Q: The target is Arabidopsis thaliana EXORDIUM-like 6 (EXL6): REPPSQIPNGTLDLSLLWYGQFTPTQKERVHDFIESLNFDAKEGLDPKVSAWWKVVESYQERFEVKDIYRQKKSNRTVAPRIKVKVVRSYVDEKMKYGKELTMGNGEKLVETAIGNMSKVVPVVLLSAQVRAHGVGFCDGTCQHNALAKIKGQKEPRRYIMVSNPEVECPGECAWPFHTADKGPRGMTYQPASGEVGADALVIQLATGLADLATNPDLTKSLFKSETTPYNDDVKKNHESSSMYIVDPATKCTRVFGSGAFPGFTGRIRVDPITGGAFNSHGINHLKFLIPSIWDPKTKSCWTPM

The starting minibinder is: DKITVTVRVTDEGRTKTFKFTVDSPEEMRRIMERIREIIEEMNPREVEITIHTSDPELAFKFAFEMAEMFRRMGFTEIYIHYKITNGKLTVEVEGERD

Where do they meet?

A: Binder strand 4 pairs with the target backbone at Ile268 and Val270, while binder helix 2 rests against the target loop from Pro184 to Tyr189. Nearby, target Phe261 and Phe264 offer an aromatic patch. Residues numbered up to 98 are the binder's, and higher numbers are the target's. All structures and binding outcomes here are computed, with no experiment behind them.

Q: The first candidate carries p.Phe64Met and p.Thr76Glu. Phe64, in helix 2, lies against Met187, Thr188 and Tyr189; Thr76, in strand 4, grazes Pro272. Is it a tighter or a looser binder than the start?

A: Tighter, by prediction, so it becomes the reference, the design that further mutations build on. Met64 keeps only Tyr189, Glu76 skims Arg269 and Pro272, and Glu77 loses its salt bridge to Arg269. These contacts don't explain the gain.

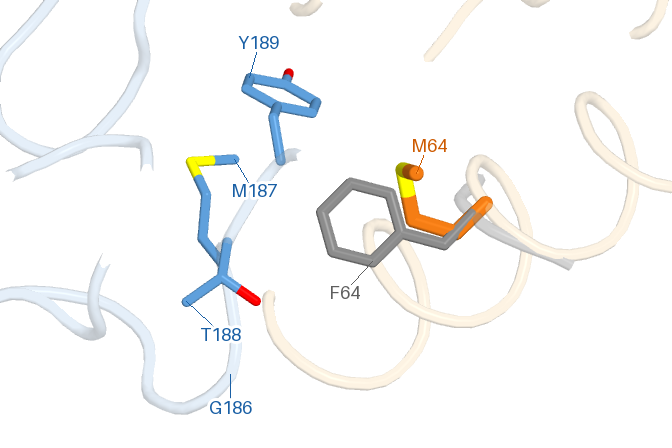
p.Phe64Met, with the old side chain gray and the new one orange, beside target Met187, Thr188 and Tyr189 in blue. The close-ups each come from a single predicted structure, whose polar contacts are dashed; only those that persist from model to model count as bonds in the text.

Q: In strand 4, Ile80 pairs with Ile268, His81 hydrogen-bonds to the Ser258 backbone, and Ile84 touches Phe261. Should p.Ile80Trp, p.His81Glu and p.Ile84Val go into affinity maturation?

A: No; they are predicted to undermine binding severely. The binder can no longer be placed reliably, so its new contacts are unknown. Bulky tryptophan may disrupt the strand pairing, though any of the mutations could contribute.

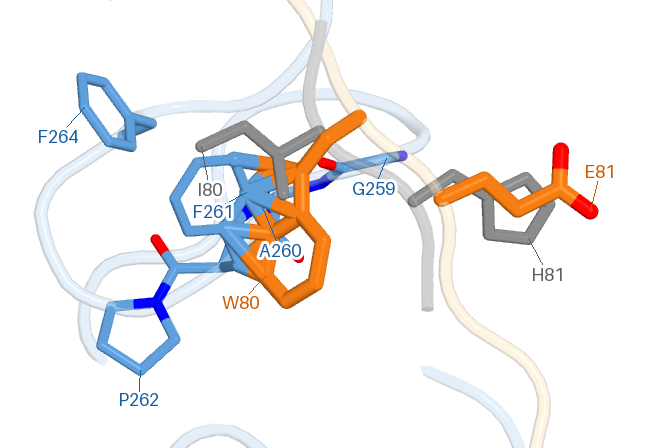
p.Ile80Trp and p.His81Glu, with the old binder laid onto the new pose, near target Phe261, Pro262 and Phe264.

Q: Arg30, in helix 1, has no stable target contact, Glu76 skims Arg269 and Pro272, and Tyr82, in strand 4, meets Met187, Phe261 and Phe264. How would you describe the impact of p.Arg30Glu, p.Glu76Thr and p.Tyr82Ile?

A: Positive, the predictions say, and this is the new reference. Ile82 touches just Phe264, Leu89 shifts from Phe264 to Phe261, and the Glu77 salt bridge returns. A smaller side chain may suit the aromatic patch, but its effect isn't isolated.

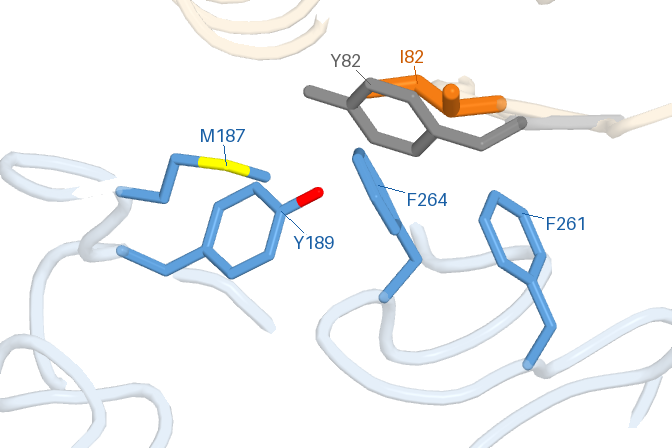
p.Tyr82Ile beside target Met187, Tyr189, Phe261 and Phe264.

Q: In helix 2, Met64 rests on Tyr189 and Ala67 just reaches Val270. Do p.Met64Leu and p.Ala67Val make binding tighter or looser?

A: Looser, as modelled, so the reference stays. Leu64 only brushes Thr188, while Val67 presses on Val270. Arg71 loses its hydrogen bond to the Asp271 backbone, and Ile80 its packing against Ile268. Branched valine may nudge the helix out of place.

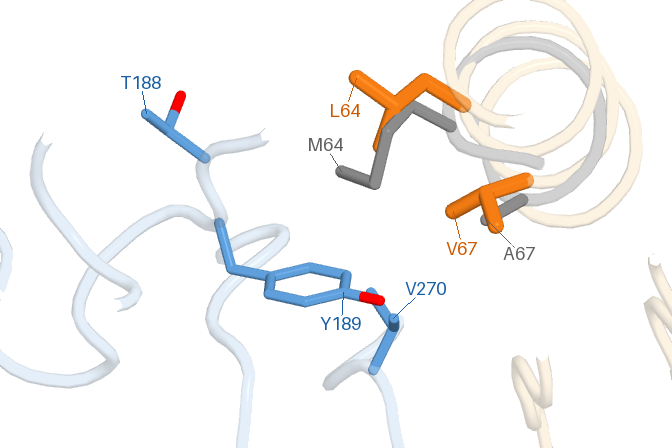
p.Met64Leu and p.Ala67Val with target Thr188, Tyr189 and Val270.

Q: Lys61, in helix 2, has no lasting target contact. In strand 4, Glu77 bridges to Arg269, and Tyr79 lies on Arg267, Arg269 and Met305. Are p.Lys61Met, p.Glu77Trp and p.Tyr79Glu worth taking forward?

A: They are optional; predicted binding seems unaffected, and the reference is unchanged. Met61 finds no steady partner, and Trp77 leans on Arg269 without the charge pairing. Glu79 gains a salt bridge to Arg267 as Glu94 loses its own, so gains and losses may cancel.

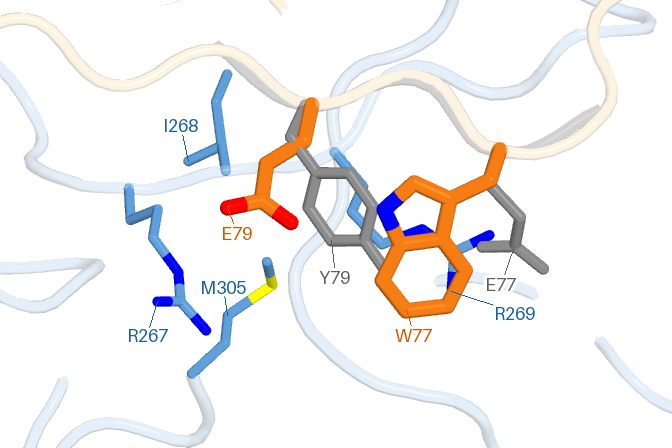
p.Tyr79Glu and p.Glu77Trp with target Arg267, Arg269 and Met305.

Q: Lys61 is still unengaged, and Ile82 touches Phe264. What is the impact of p.Lys61Met with p.Ile82Tyr?

A: Most likely negative, by prediction, so neither is kept. Met61 again has no steady contact, while Tyr82 reaches Met187, Phe261 and Phe264. Tyrosine is the likelier cause, perhaps through its bulk or polar hydroxyl. Touching more of the target need not mean fitting it better.

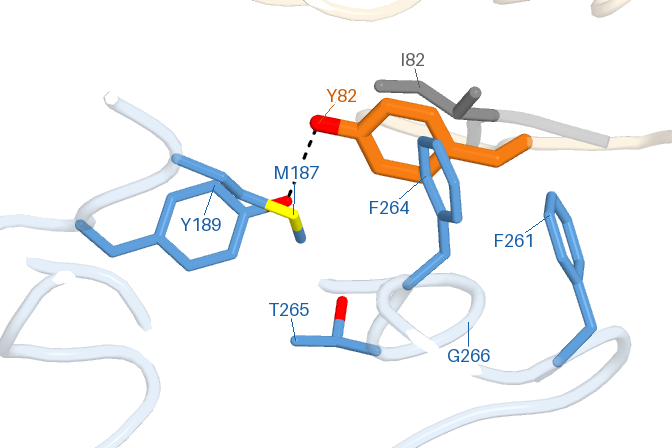
p.Ile82Tyr among target Met187, Tyr189, Phe261 and Phe264.

Q: Phe60, in helix 2, covers Met187, Thr188 and Tyr189, and Ala67 grazes Val270. Is a candidate with p.Phe60Met and p.Ala67Val tighter or looser than the reference?

A: It is predicted to be looser and is dropped. Met60 holds only Met187, Val67 sits against Val270, and the same Arg71 and Ile80 contacts disappear. Valine is common to both setbacks in this helix, which makes it a suspect.

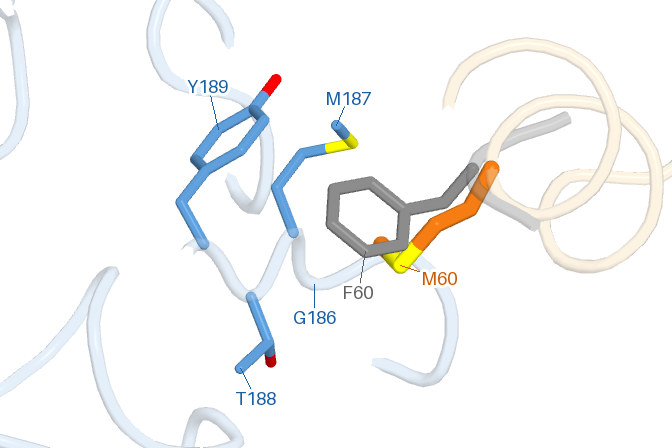
p.Phe60Met beside target Met187, Thr188 and Tyr189.

Q: Met64 rests on Tyr189. Should p.Met64Leu alone go into affinity maturation?

A: Optional; computed binding is about the same, and the reference keeps methionine. Leu64 contacts Met187 and Tyr189. Those Arg71 and Ile80 contacts vanish here too, so their loss alone doesn't explain the earlier setbacks. The comparison points to Val67 as the liability when it accompanies Leu64.

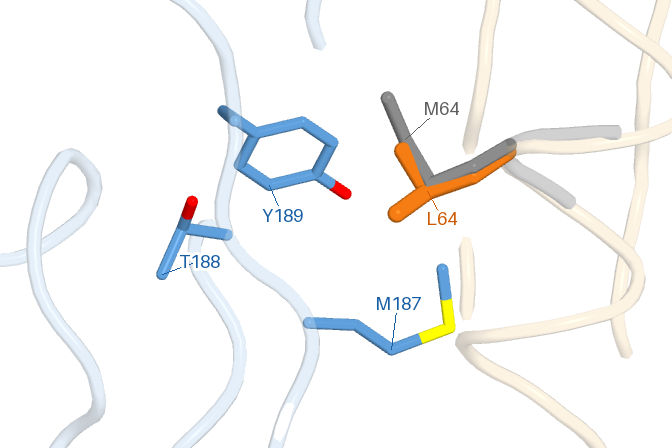
p.Met64Leu against target Met187, Thr188 and Tyr189.

Q: Phe60 spans Met187 to Tyr189, Lys61 has no steady partner, and Met64 touches Tyr189. How would you describe the combined impact of p.Phe60Met, p.Lys61Met and p.Met64Leu?

A: Slightly positive in the predictions, making this the reference. Met60 meets Pro184 and Tyr189, Met61 now reaches Met187, and Leu64 lies along Met187, Thr188 and Tyr189. Glu57 also regains contact with Arg185. These nonaromatic, hydrophobic side chains may share the loop's surface better as a set, and none can be credited alone.

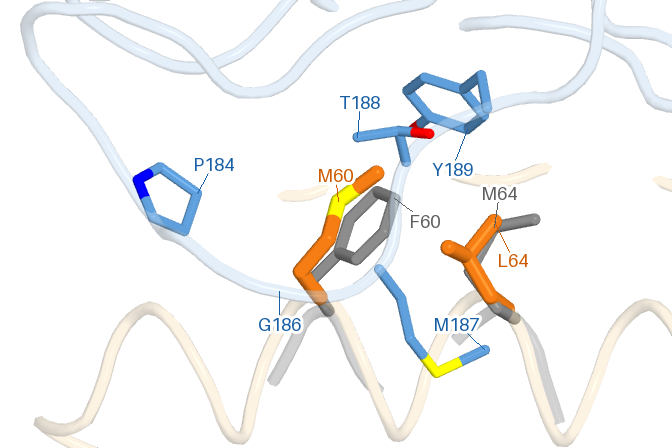
p.Phe60Met and p.Met64Leu with target Pro184, Met187, Thr188 and Tyr189.

Q: Leu64 now lines that loop, neighboring Glu65 brushes Met187, and Ile82 touches Phe264. Is binding tighter or looser with p.Leu64Met, p.Glu65Ile and p.Ile82Tyr?

A: Far looser, as computed, and the reference stands. Met64 lacks the Thr188 contact, Ile65 has no stable partner, and Tyr82 meets Phe261 and Phe264. Pro56 leaves Phe264, and Glu57 loses both Pro184 and its hydrogen bond to the Arg185 backbone. Tyrosine may unsettle that end of the helix, though the other mutations could share the blame.

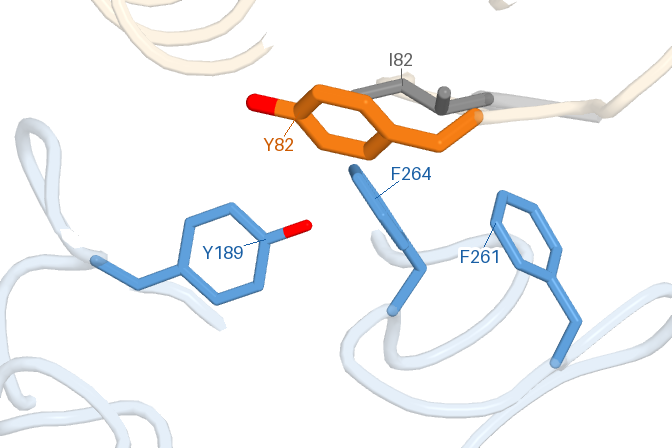
p.Ile82Tyr near target Tyr189, Phe261 and Phe264.

Q: Met60 touches Pro184 and Tyr189, Ala67 now nestles against Val270, and Ile82 meets Phe264. Should p.Met60Phe, p.Ala67Val and p.Ile82Tyr go forward?

A: No; they are expected to weaken binding greatly. Phe60 covers Met187 to Tyr189, Val67 stays on Val270, and Tyr82 adds contact with Met187 and a hydrogen bond to Tyr189. However, Met61 and Leu64 lose Met187, and Leu64 also loses Thr188. The larger side chains plausibly crowd their neighbors off the loop.

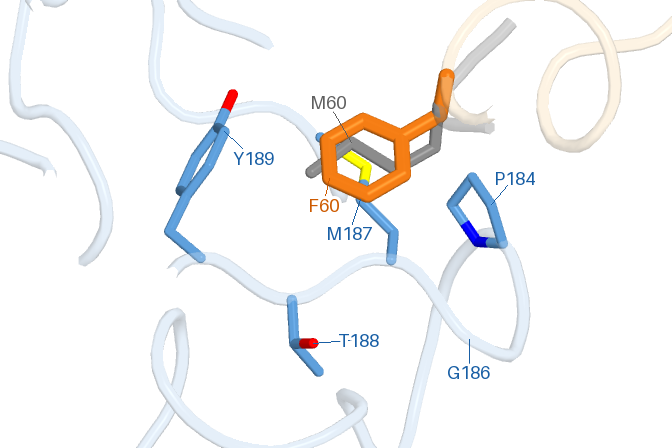
p.Met60Phe with target Pro184, Met187, Thr188 and Tyr189.

Q: Glu30 has no steady target contact, and Glu65 only skims Met187. What impact do p.Glu30Arg and p.Glu65Ile have?

A: Negligible, going by the predictions, so neither is adopted. Arg30 is also unengaged, and Ile65 settles against Met187 without evident benefit. Both positions seem peripheral, which suggests that Ile65 is not the main problem when combined with Met64 and Tyr82.

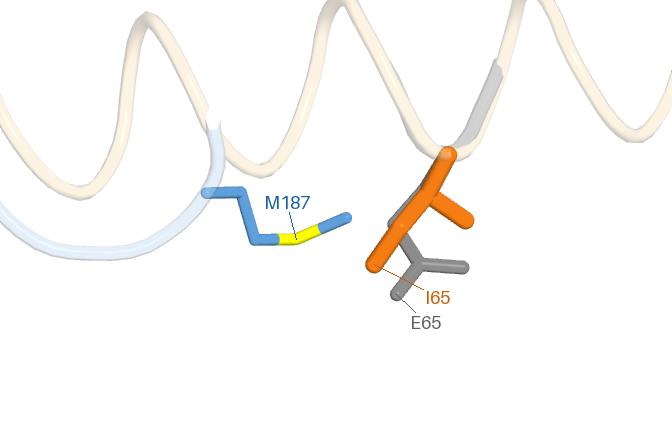
p.Glu65Ile beside target Met187.

Q: Ala67 sits against Val270. Is p.Ala67Val alone tighter or looser than the reference?

A: Looser, by prediction, so alanine stays. Val67 still touches Val270, while Met60 gains Met187 and Leu64 loses Thr188. This isolates valine's cost: the space probably suits a methyl group, and a side chain branched at its beta carbon is also less comfortable in a helix.

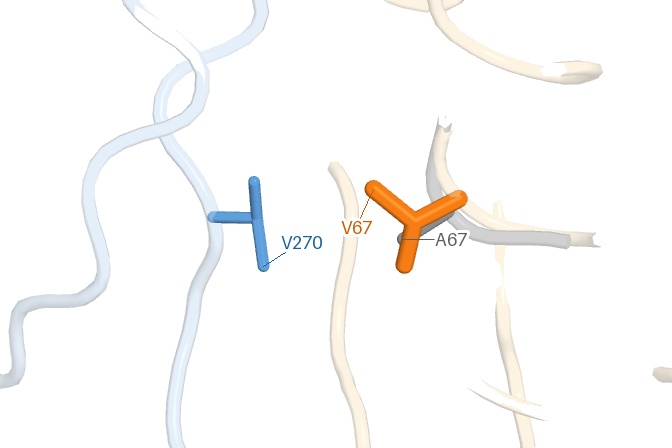
p.Ala67Val facing target Val270.

Q: Lys83, in strand 4, grazes Phe261. Should p.Lys83Phe go into affinity maturation?

A: Optional; modelled binding hardly changes, and the reference keeps lysine. Phe83 only brushes Gly259 and Phe261, so the ring probably buries too little surface to help.

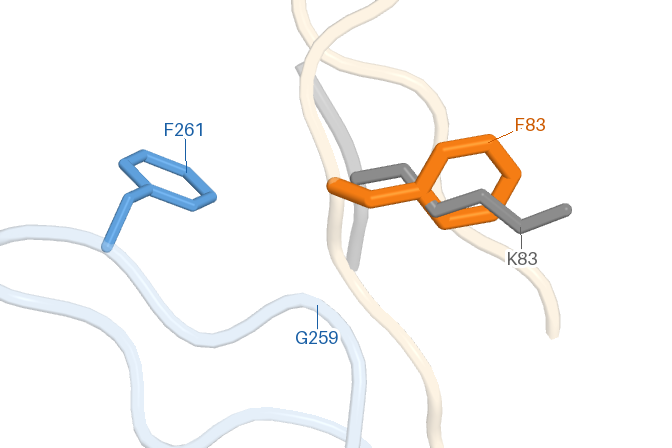
p.Lys83Phe near target Gly259 and Phe261.

Q: Which design is best overall?

A: The current reference, which is predicted to bind far better than the start. It carries p.Arg30Glu, p.Phe60Met, p.Lys61Met, p.Phe64Leu and p.Tyr82Ile.

Its sequence is: DKITVTVRVTDEGRTKTFKFTVDSPEEMREIMERIREIIEEMNPREVEITIHTSDPELAMMFALEMAEMFRRMGFTEIYIHIKITNGKLTVEVEGERD

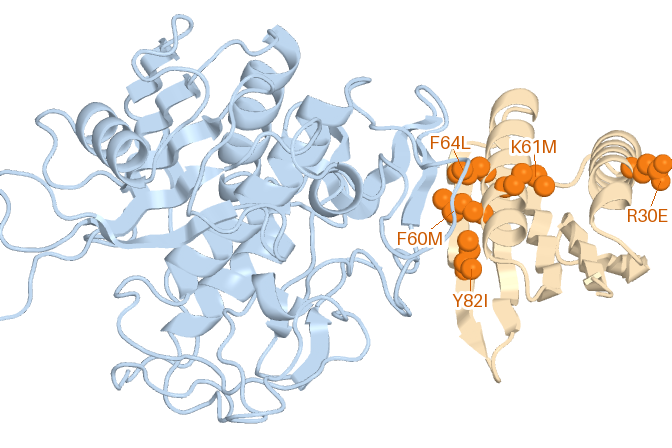
The final complex, with the target pale blue, the binder pale orange and the side chains that differ from the start as orange spheres.

Q: What does this target want from a binder?

A: The predictions favor a binder strand whose Ile78 and Ile80 pair with the backbone of target Val270 and Ile268, with His81 bonding to Ser258. Binder Glu77 and Glu94 meet target Arg269 and Arg267, although another arrangement of those contacts fares similarly. Aliphatic Ile82, Ile84 and Leu89 cover the target's aromatic patch.

On helix 2, they slightly favor Met60, Met61 and Leu64 together against the target loop from Pro184 to Tyr189, and more clearly favor small Ala67 facing Val270. Glu57 and Arg71 flank these residues with hydrogen bonds to the target backbone.

They disfavor valine at binder position 67 and the combined replacement of Ile80, His81 and Ile84 with tryptophan, glutamate and valine. Every candidate that restores Tyr82 also fares worse, though always alongside other mutations. Added hydrophobic bulk at positions 65 and 83 brings no predicted gain.